User: A glutamate sits among hydrophobic residues on one helix of my target, the DUF7740 domain-containing protein from Caudoviricetes. The binder is a nanobody, numbered sequentially.

Target: MKMQPEIHPMEEYIDALVTCEIAMLMARKHKEPVDKAVSLCALAQSAKCKDQRNANLFLRVAMCDFPAAMVYHFRTMLDEEISRI

Starting binder: EVQLVESGGGLVQAGGSLRLSCAASGSIFIIMAMGWYRQAPGKQRVVVASILFSGLLVYSNSVKGRFTISRDNAKNTVYLQMNSLKPEDTAVYYCWLTQINREKYWGQGTQVTVSS

Computed backbone of the complex, before any changes:
């Protein structure tokens, strides 16, 4: 059950640390600077999404070793989702 | 879904010790953090202690030096060793975890009561 009152500063601190550790995992997976940039951008978009389904899509892009190929795949999936609205 | 089961709470005299356990089961992918928060009647919840994926430990100032958080990754279980307990530690203690997709889960809580 998710009943969350306002976020306390310690909770924000923990959330920031989790975000940093995820980003470090993504940065270590990629060898090329452009792939690191795409992965970190996708991670940032995942963190901004209010809709959990969209957040999970961005996270899947961030977790892949082949961001260019997955960026293409990701754009196709997003276009399909948008066309259904 | 992820289920969290807390155990180890109870009534203890000031100066005593308790050890809390929390086991996670269900749809577990990659746990990025596990920890404990507590909520006393009429107060807002506060974070007590956390252990992150890297092993980084975070404690609130009120429990540093008295409480120790640890985990057993094979069992997806987190522990809170509570020593030198004070009446102000009286609260319901909730286990929580965050997965890599940032979904958060928490249990139903376990009561800790410290009498003077």
């Amino acid at each position: 059950m998710k009943m969350q009152p306002e976020i306390h500063p310690m909770e924000e601190y923990i959330d920031a640390l989790v975000t940093c550790e995820i980003a470090m995992l993504m940065a270590r997976k990629h060898k090329e600077p452009v792939d690191k940039a795409v992965s970190l951008c996708a991670l940032a978009q995942s963190a901004k999404c209010k809709d959990q389904r969209n957040a999970n899509l961005f996270l899947r892009v961030a977790m892949c070793d082949f961001p260019a190929a997955m960026v293409y795949h990701f754009r196709t999936m997003l276009d399909e989702e948008i066309s259904r609205i | 879904e992820v289920q969290l089961v807390e155990s180890g709470g109870g009534l203890v005299q000031a100066g005593g010790s308790l050890r809390l356990s929390c086991a996670a089961s269900g749809s577990i992918f990659i746990i990025m953090a596990m920890g404990w928060y507590r909520q006393a009647p009429g107060k807002q919840r506060v974070v007590v202690a956390s252990i992150l994926f890297s092993g980084l430990l975070v404690y609130s100032n009120s429990v540093k030096g008295r409480f120790t958080i640890s985990r057993d990754n094979a069992k997806n279980t987190v522990y809170l060793q509570m020593n030198s307990l004070k009446p102000e530690d009286t609260a319901v203690y909730y286990c929580w975890l965050t997965q890599i997709n940032r979904e958060k889960y928490w249990g139903q809580g376990t009561q800790v009561t410290v009498s003077s």

Advisor: That is target E21, which hydrogen-bonds with binder F53 and S54, beside target L17, V18, I22 and L25. All structures and binding effects here are computed estimates that would need experimental confirmation. Each binder mutant is compared with the parent sequence, the best so far.

User: After S50M and L52D, does binding go down?

Advisor: Yes, it is predicted to fall. In CDR2, S50 grazes target I14, while L52 packs against target L17, V18 and E21. The mutant has no reliable pose. Aspartate near E21 could be repelled, but methionine may contribute too.

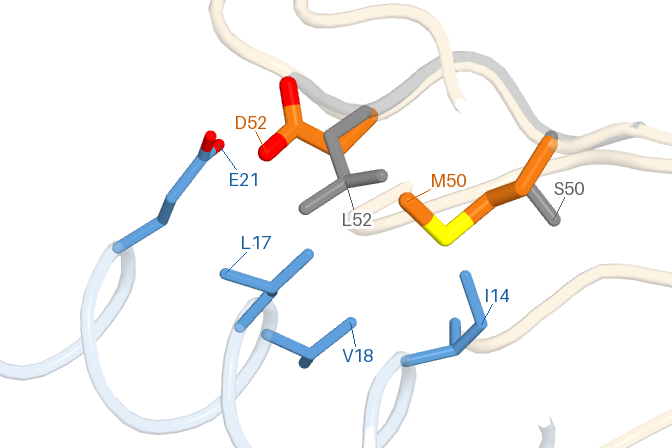
L52D and S50M overlaid on the parent pose near target I14, L17, V18 and E21, with old side chains gray, new ones orange and target residues blue. The close-ups each come from a single predicted structure, whose polar contacts are dashed; a bond that most other predictions lack is treated as absent in the text.

User: Thinking about L52R alone. Worth it?

Advisor: Probably not; predicted binding falls, and the placement is uncertain. Arginine could in principle pair with target E21, but leucine's hydrophobic fit against L17 and V18 seems to matter more.

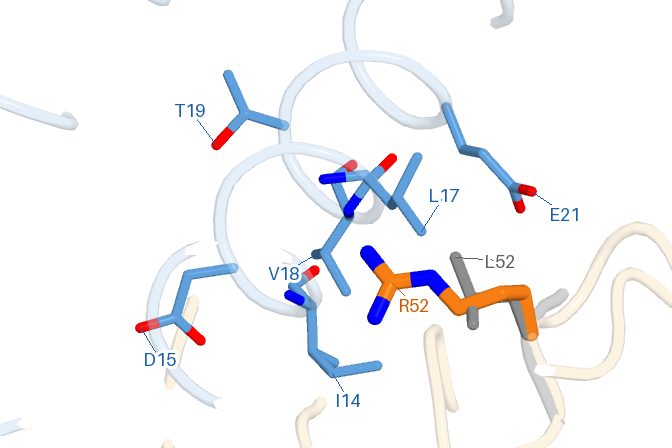
L52R on the parent pose, near target L17, V18 and E21.

User: State how M32S, V58Y and N101Q alter the interaction.

Advisor: The modelled interaction is diminished, with no trustworthy pose. Binder M32 in CDR1 spans target V18, E21, I22 and L25, which serine is probably too short to cover. However, V58 against target Y13 and I14 also changes, as does the lightly engaged N101, so the cause is unresolved.

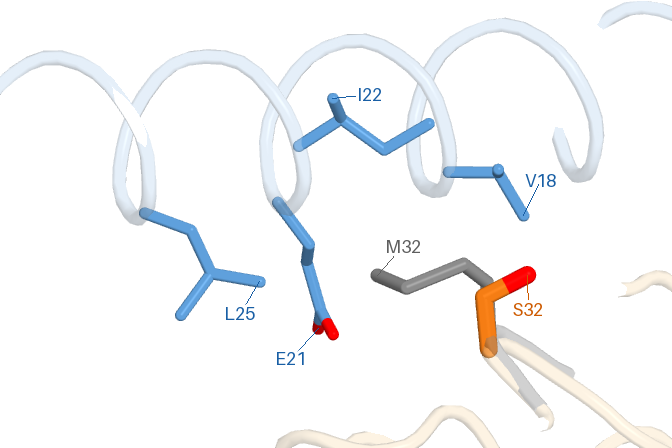
M32S on the parent pose, near target V18, E21, I22 and L25.

User: Does Y59M lower binding?

Advisor: No, predicted binding stays about level, and the parent sequence stands. This CDR2 residue loses its faint touch on target M10, while binder V58 picks up M10 and V47 gains target I14, perhaps compensating.

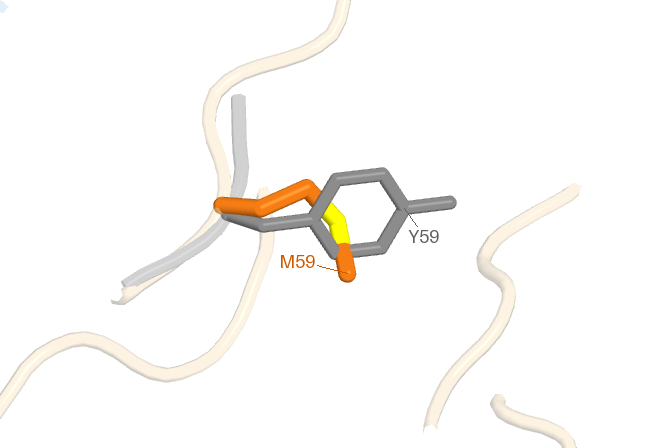
Y59M in the new pose, with no target residue close enough to draw.

User: Is V58R worth trying?

Advisor: Probably not; weaker binding is expected, and no dependable pose emerges. Valine rests against target Y13 and I14, a hydrophobic surface that likely suits a long, charged side chain poorly.

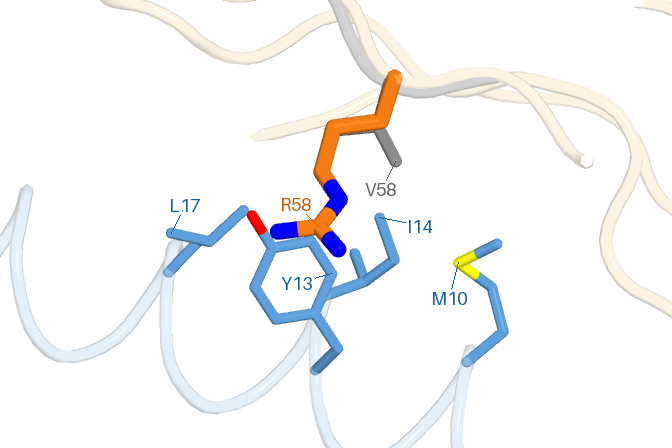
V58R on the parent pose, near target M10, Y13, I14 and L17.

User: What do I30L and Y59F do?

Advisor: They greatly enhance the predicted interaction, making this the parent sequence. CDR1 position 30 goes from no steady contact to brushing target L25, F59 grazes target M10 as tyrosine did, and binder V47 gains target I14. These small shifts hardly explain so large a gain, and neither mutation can be credited alone.

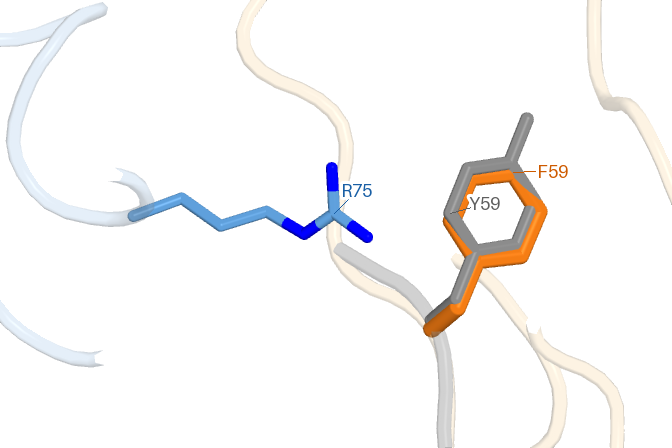
Y59F in the new pose, with target R75.

User: After T98Y, is binding lower?

Advisor: Yes, in the prediction. Threonine in CDR3 only skims target V18, whereas tyrosine packs against both D15 and V18, and binder R45 adds packing with target E11. The extra contacts don't explain the loss; the ring may be too bulky here.

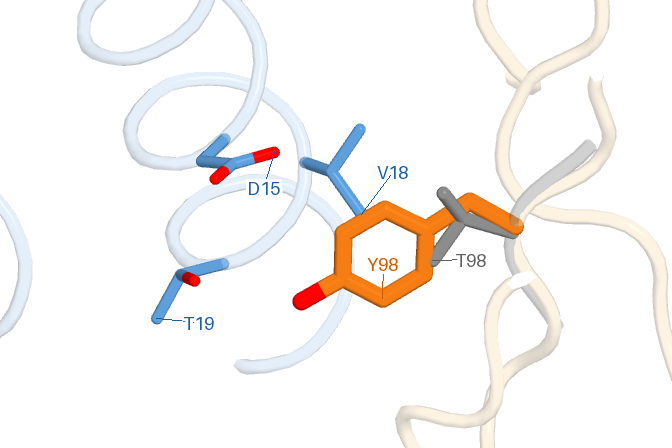
T98Y in the new pose, with target D15, V18 and T19.

User: Would S50W, L52F and L56I pay off?

Advisor: Unlikely; predicted binding drops sharply, and the pose is unresolved. In the parent sequence, L52 and L56 both lean on target L17, with S50 near target I14. Two new aromatic rings may crowd the helix, though L56I could share the blame.

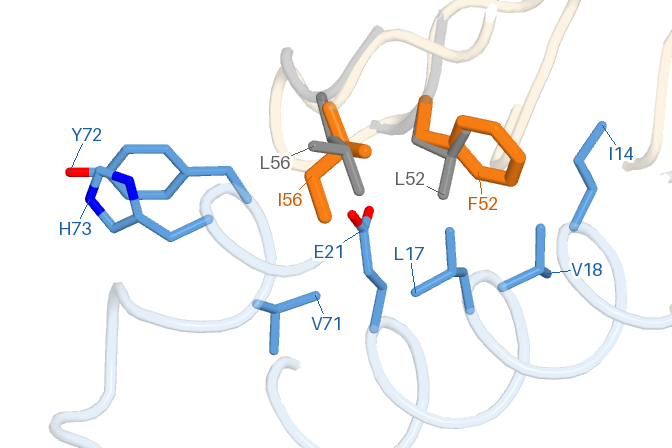
L52F and L56I on the parent pose, near target L17, V18, E21 and H73.

User: Describe the effect of R102E.

Advisor: The computed interaction is enhanced, and this becomes the parent sequence. Arginine's hydrogen bond to target T19 gives way to glutamate packing against target I22, while binder I100 gains target M26. CDR3 may settle better along the helix.

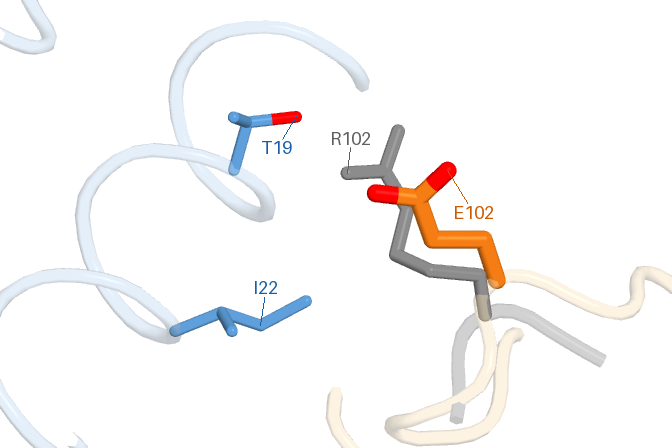
R102E with target T19 and I22.

User: Do S50G, T98I and Q99N reduce binding?

Advisor: No, predicted binding rises, and all three carry forward. Glycine gives up a marginal touch on target I14, isoleucine turns a glancing contact with target V18 into real packing, and N99 newly brushes target I22. The hydrophobic match at 98 is a plausible contributor, but isn't isolated.

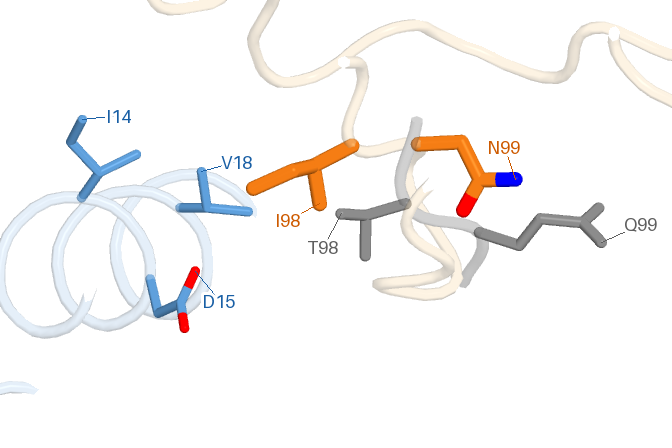
T98I and Q99N with target I14, D15 and V18.

User: Is G55D worthwhile?

Advisor: Not for binding; little change is expected, so the parent sequence stays. Neither glycine nor aspartate at this CDR2 position holds a steady target contact, which probably explains the tolerance.

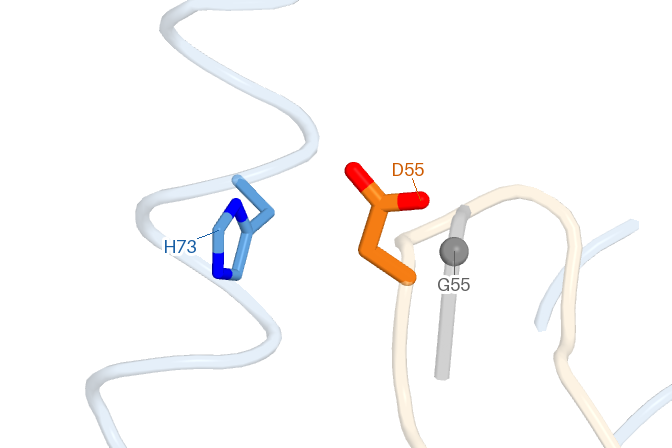
G55D with target H73.

User: How do F29G and E102K alter the interaction?

Advisor: It is greatly diminished in the model. Binder E102, in this parent sequence, hydrogen-bonds to target T19 and packs against I22. Lysine keeps both and adds a salt bridge to target D15. Position 29 has no steady contact either way, so contacts don't explain the drop. Glycine might loosen CDR1.

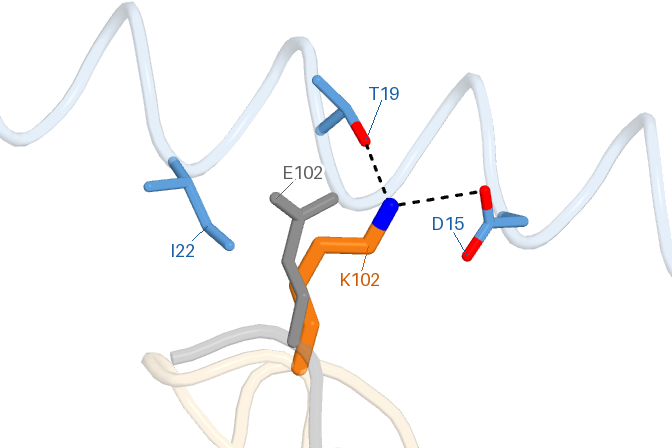
E102K with target D15, T19 and I22.

User: With L52V, F59Y and E102K, does binding decline?

Advisor: Yes, a decline is predicted. The shorter valine keeps target L17 and E21 but loses V18, Y59 still skims target M10, and K102 again pairs with target D15. The pose shifts, and binder W106 loses target M1. Thinner packing may contribute, but the mutations' effects are entangled.

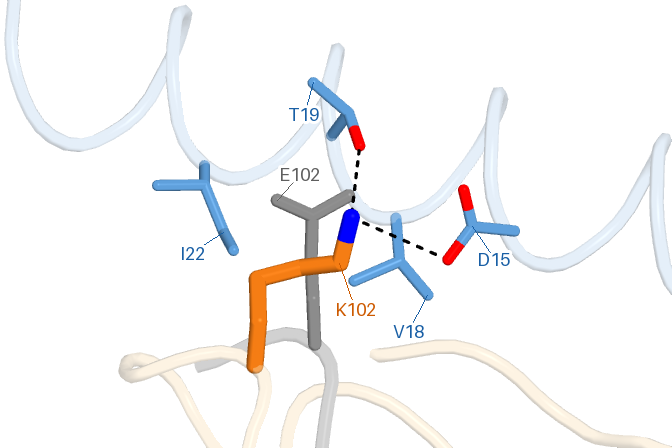
E102K with target D15, V18, T19 and I22.

User: Thinking about L30T, N99E and I100D. Any use?

Advisor: Probably not; binding is expected to weaken. Positions 30 and 99 lose light contacts with target L25 and I22, respectively. Binder I100 packs against target M26, whereas aspartate merely grazes I22. Together, these more polar residues seem to leave hydrophobic surface uncovered.

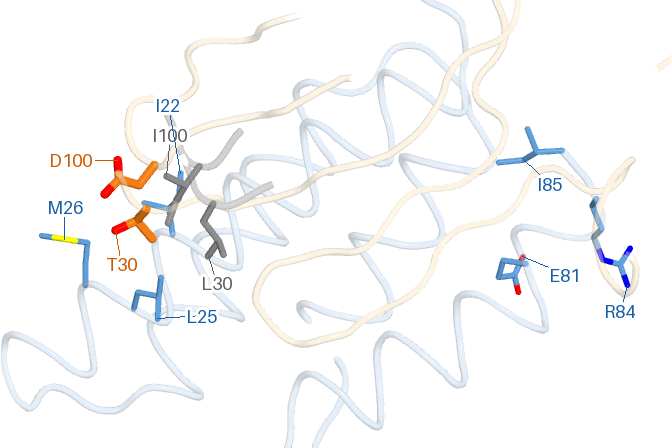
I100D and L30T with target I22, L25 and M26.

User: State the effect of L52D with I98W.

Advisor: The predicted interaction is much weaker, with no credible placement. Both original side chains pack against target V18. Charge at one and bulk at the other could each spoil that fit.

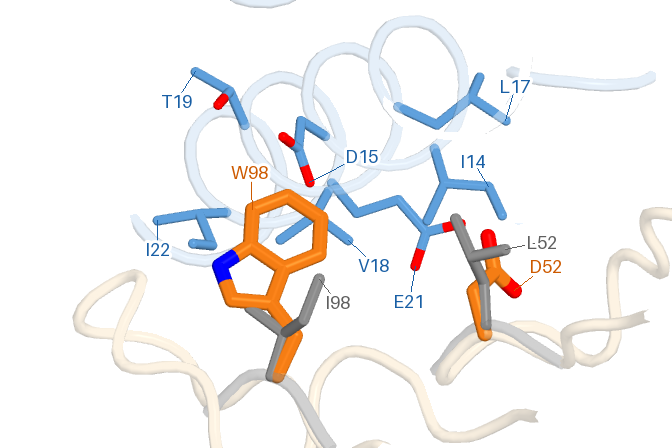
I98W and L52D on the parent pose, near target L17, V18 and E21.

User: Does E102K by itself lower binding?

Advisor: Yes, modelled binding falls, although lysine retains target T19 and I22 and adds the D15 salt bridge. Glutamate thus outperforms both lysine and arginine, for reasons the contacts leave unclear. The steeper fall alongside F29G suggests that mutation carries its own cost.

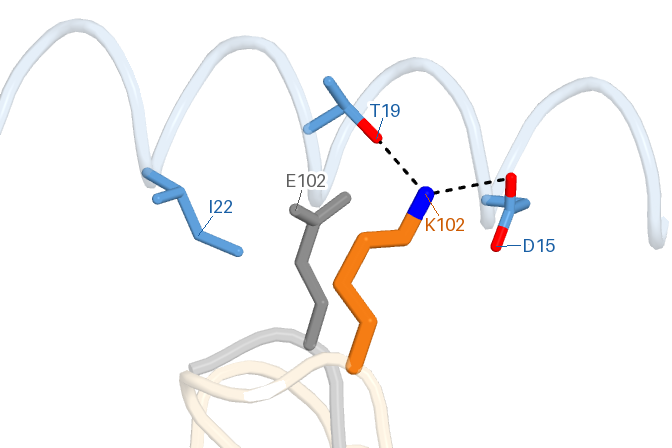
E102K with target D15, T19 and I22.

User: Are M32F and I100L worth making?

Advisor: Probably not; a large loss is predicted. F32 keeps target V18, E21 and I22 but loses L25, as does binder F53. Position 100 trades target M26 for I22, and binder E102 adds packing with target T19. Both replacements are hydrophobic, so shape probably matters at one or both positions.

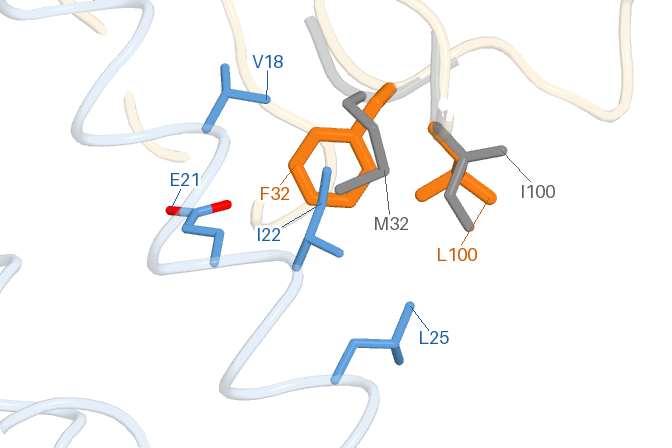
M32F and I100L in the new pose, with target V18, E21, I22 and L25.

User: How do L52Y and I98K change the interaction?

Advisor: It is expected to weaken greatly, and no pose is convincing. Two aliphatic side chains against target V18 become a bulky ring and a charge, either of which could fit poorly.

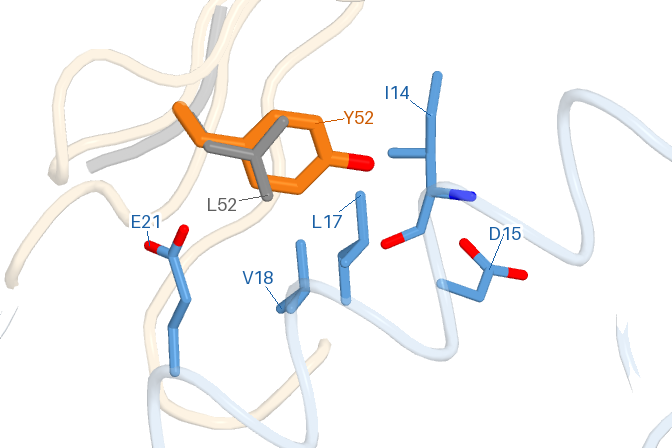
L52Y on the parent pose, near target L17, V18 and E21.

User: Which design is best overall?

Advisor: The one carrying I30L, S50G, Y59F, T98I, Q99N and R102E. Its predicted binding is far better than the start's, with moderate confidence in the interface.

Final binder: EVQLVESGGGLVQAGGSLRLSCAASGSIFLIMAMGWYRQAPGKQRVVVAGILFSGLLVFSNSVKGRFTISRDNAKNTVYLQMNSLKPEDTAVYYCWLININEEKYWGQGTQVTVSS

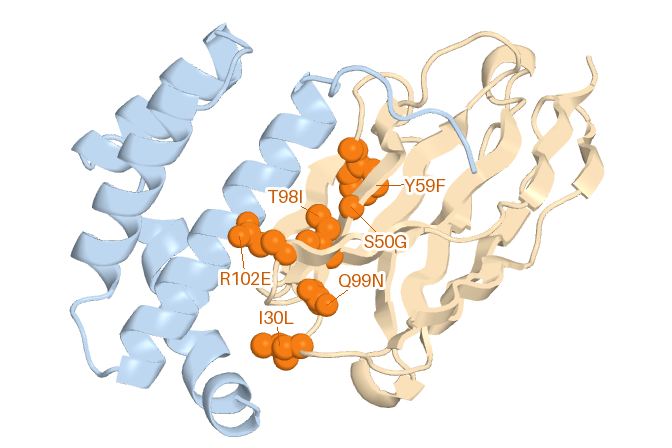
The final complex, with target pale blue, binder pale orange and side chains that differ from the start as orange spheres.

User: What does this target want from a binder?

Advisor: The predictions favor close-fitting hydrophobic side chains along its helix: binder L52 against target L17 and V18, V58 against Y13 and I14, M32 across V18 to L25, I98 on V18 and I100 on M26. Binder V47, L56 and W96 extend that surface.

Polar contacts frame it. Binder F53 and S54 hydrogen-bond to target E21, while binder R45 and K104 form salt bridges with target E11 and D15, though none of these binder residues is varied here. Binder position 102 favors glutamate, even over a lysine that makes an extra salt bridge.

The predictions also favor keeping binder F29, L30 and F59 and a small residue at 50, although that evidence comes from combined mutations. They argue against charge at 52 or 58 and tyrosine at 98 and, less directly, against aromatic rings at 32, 50 or 52 and aspartate at 100.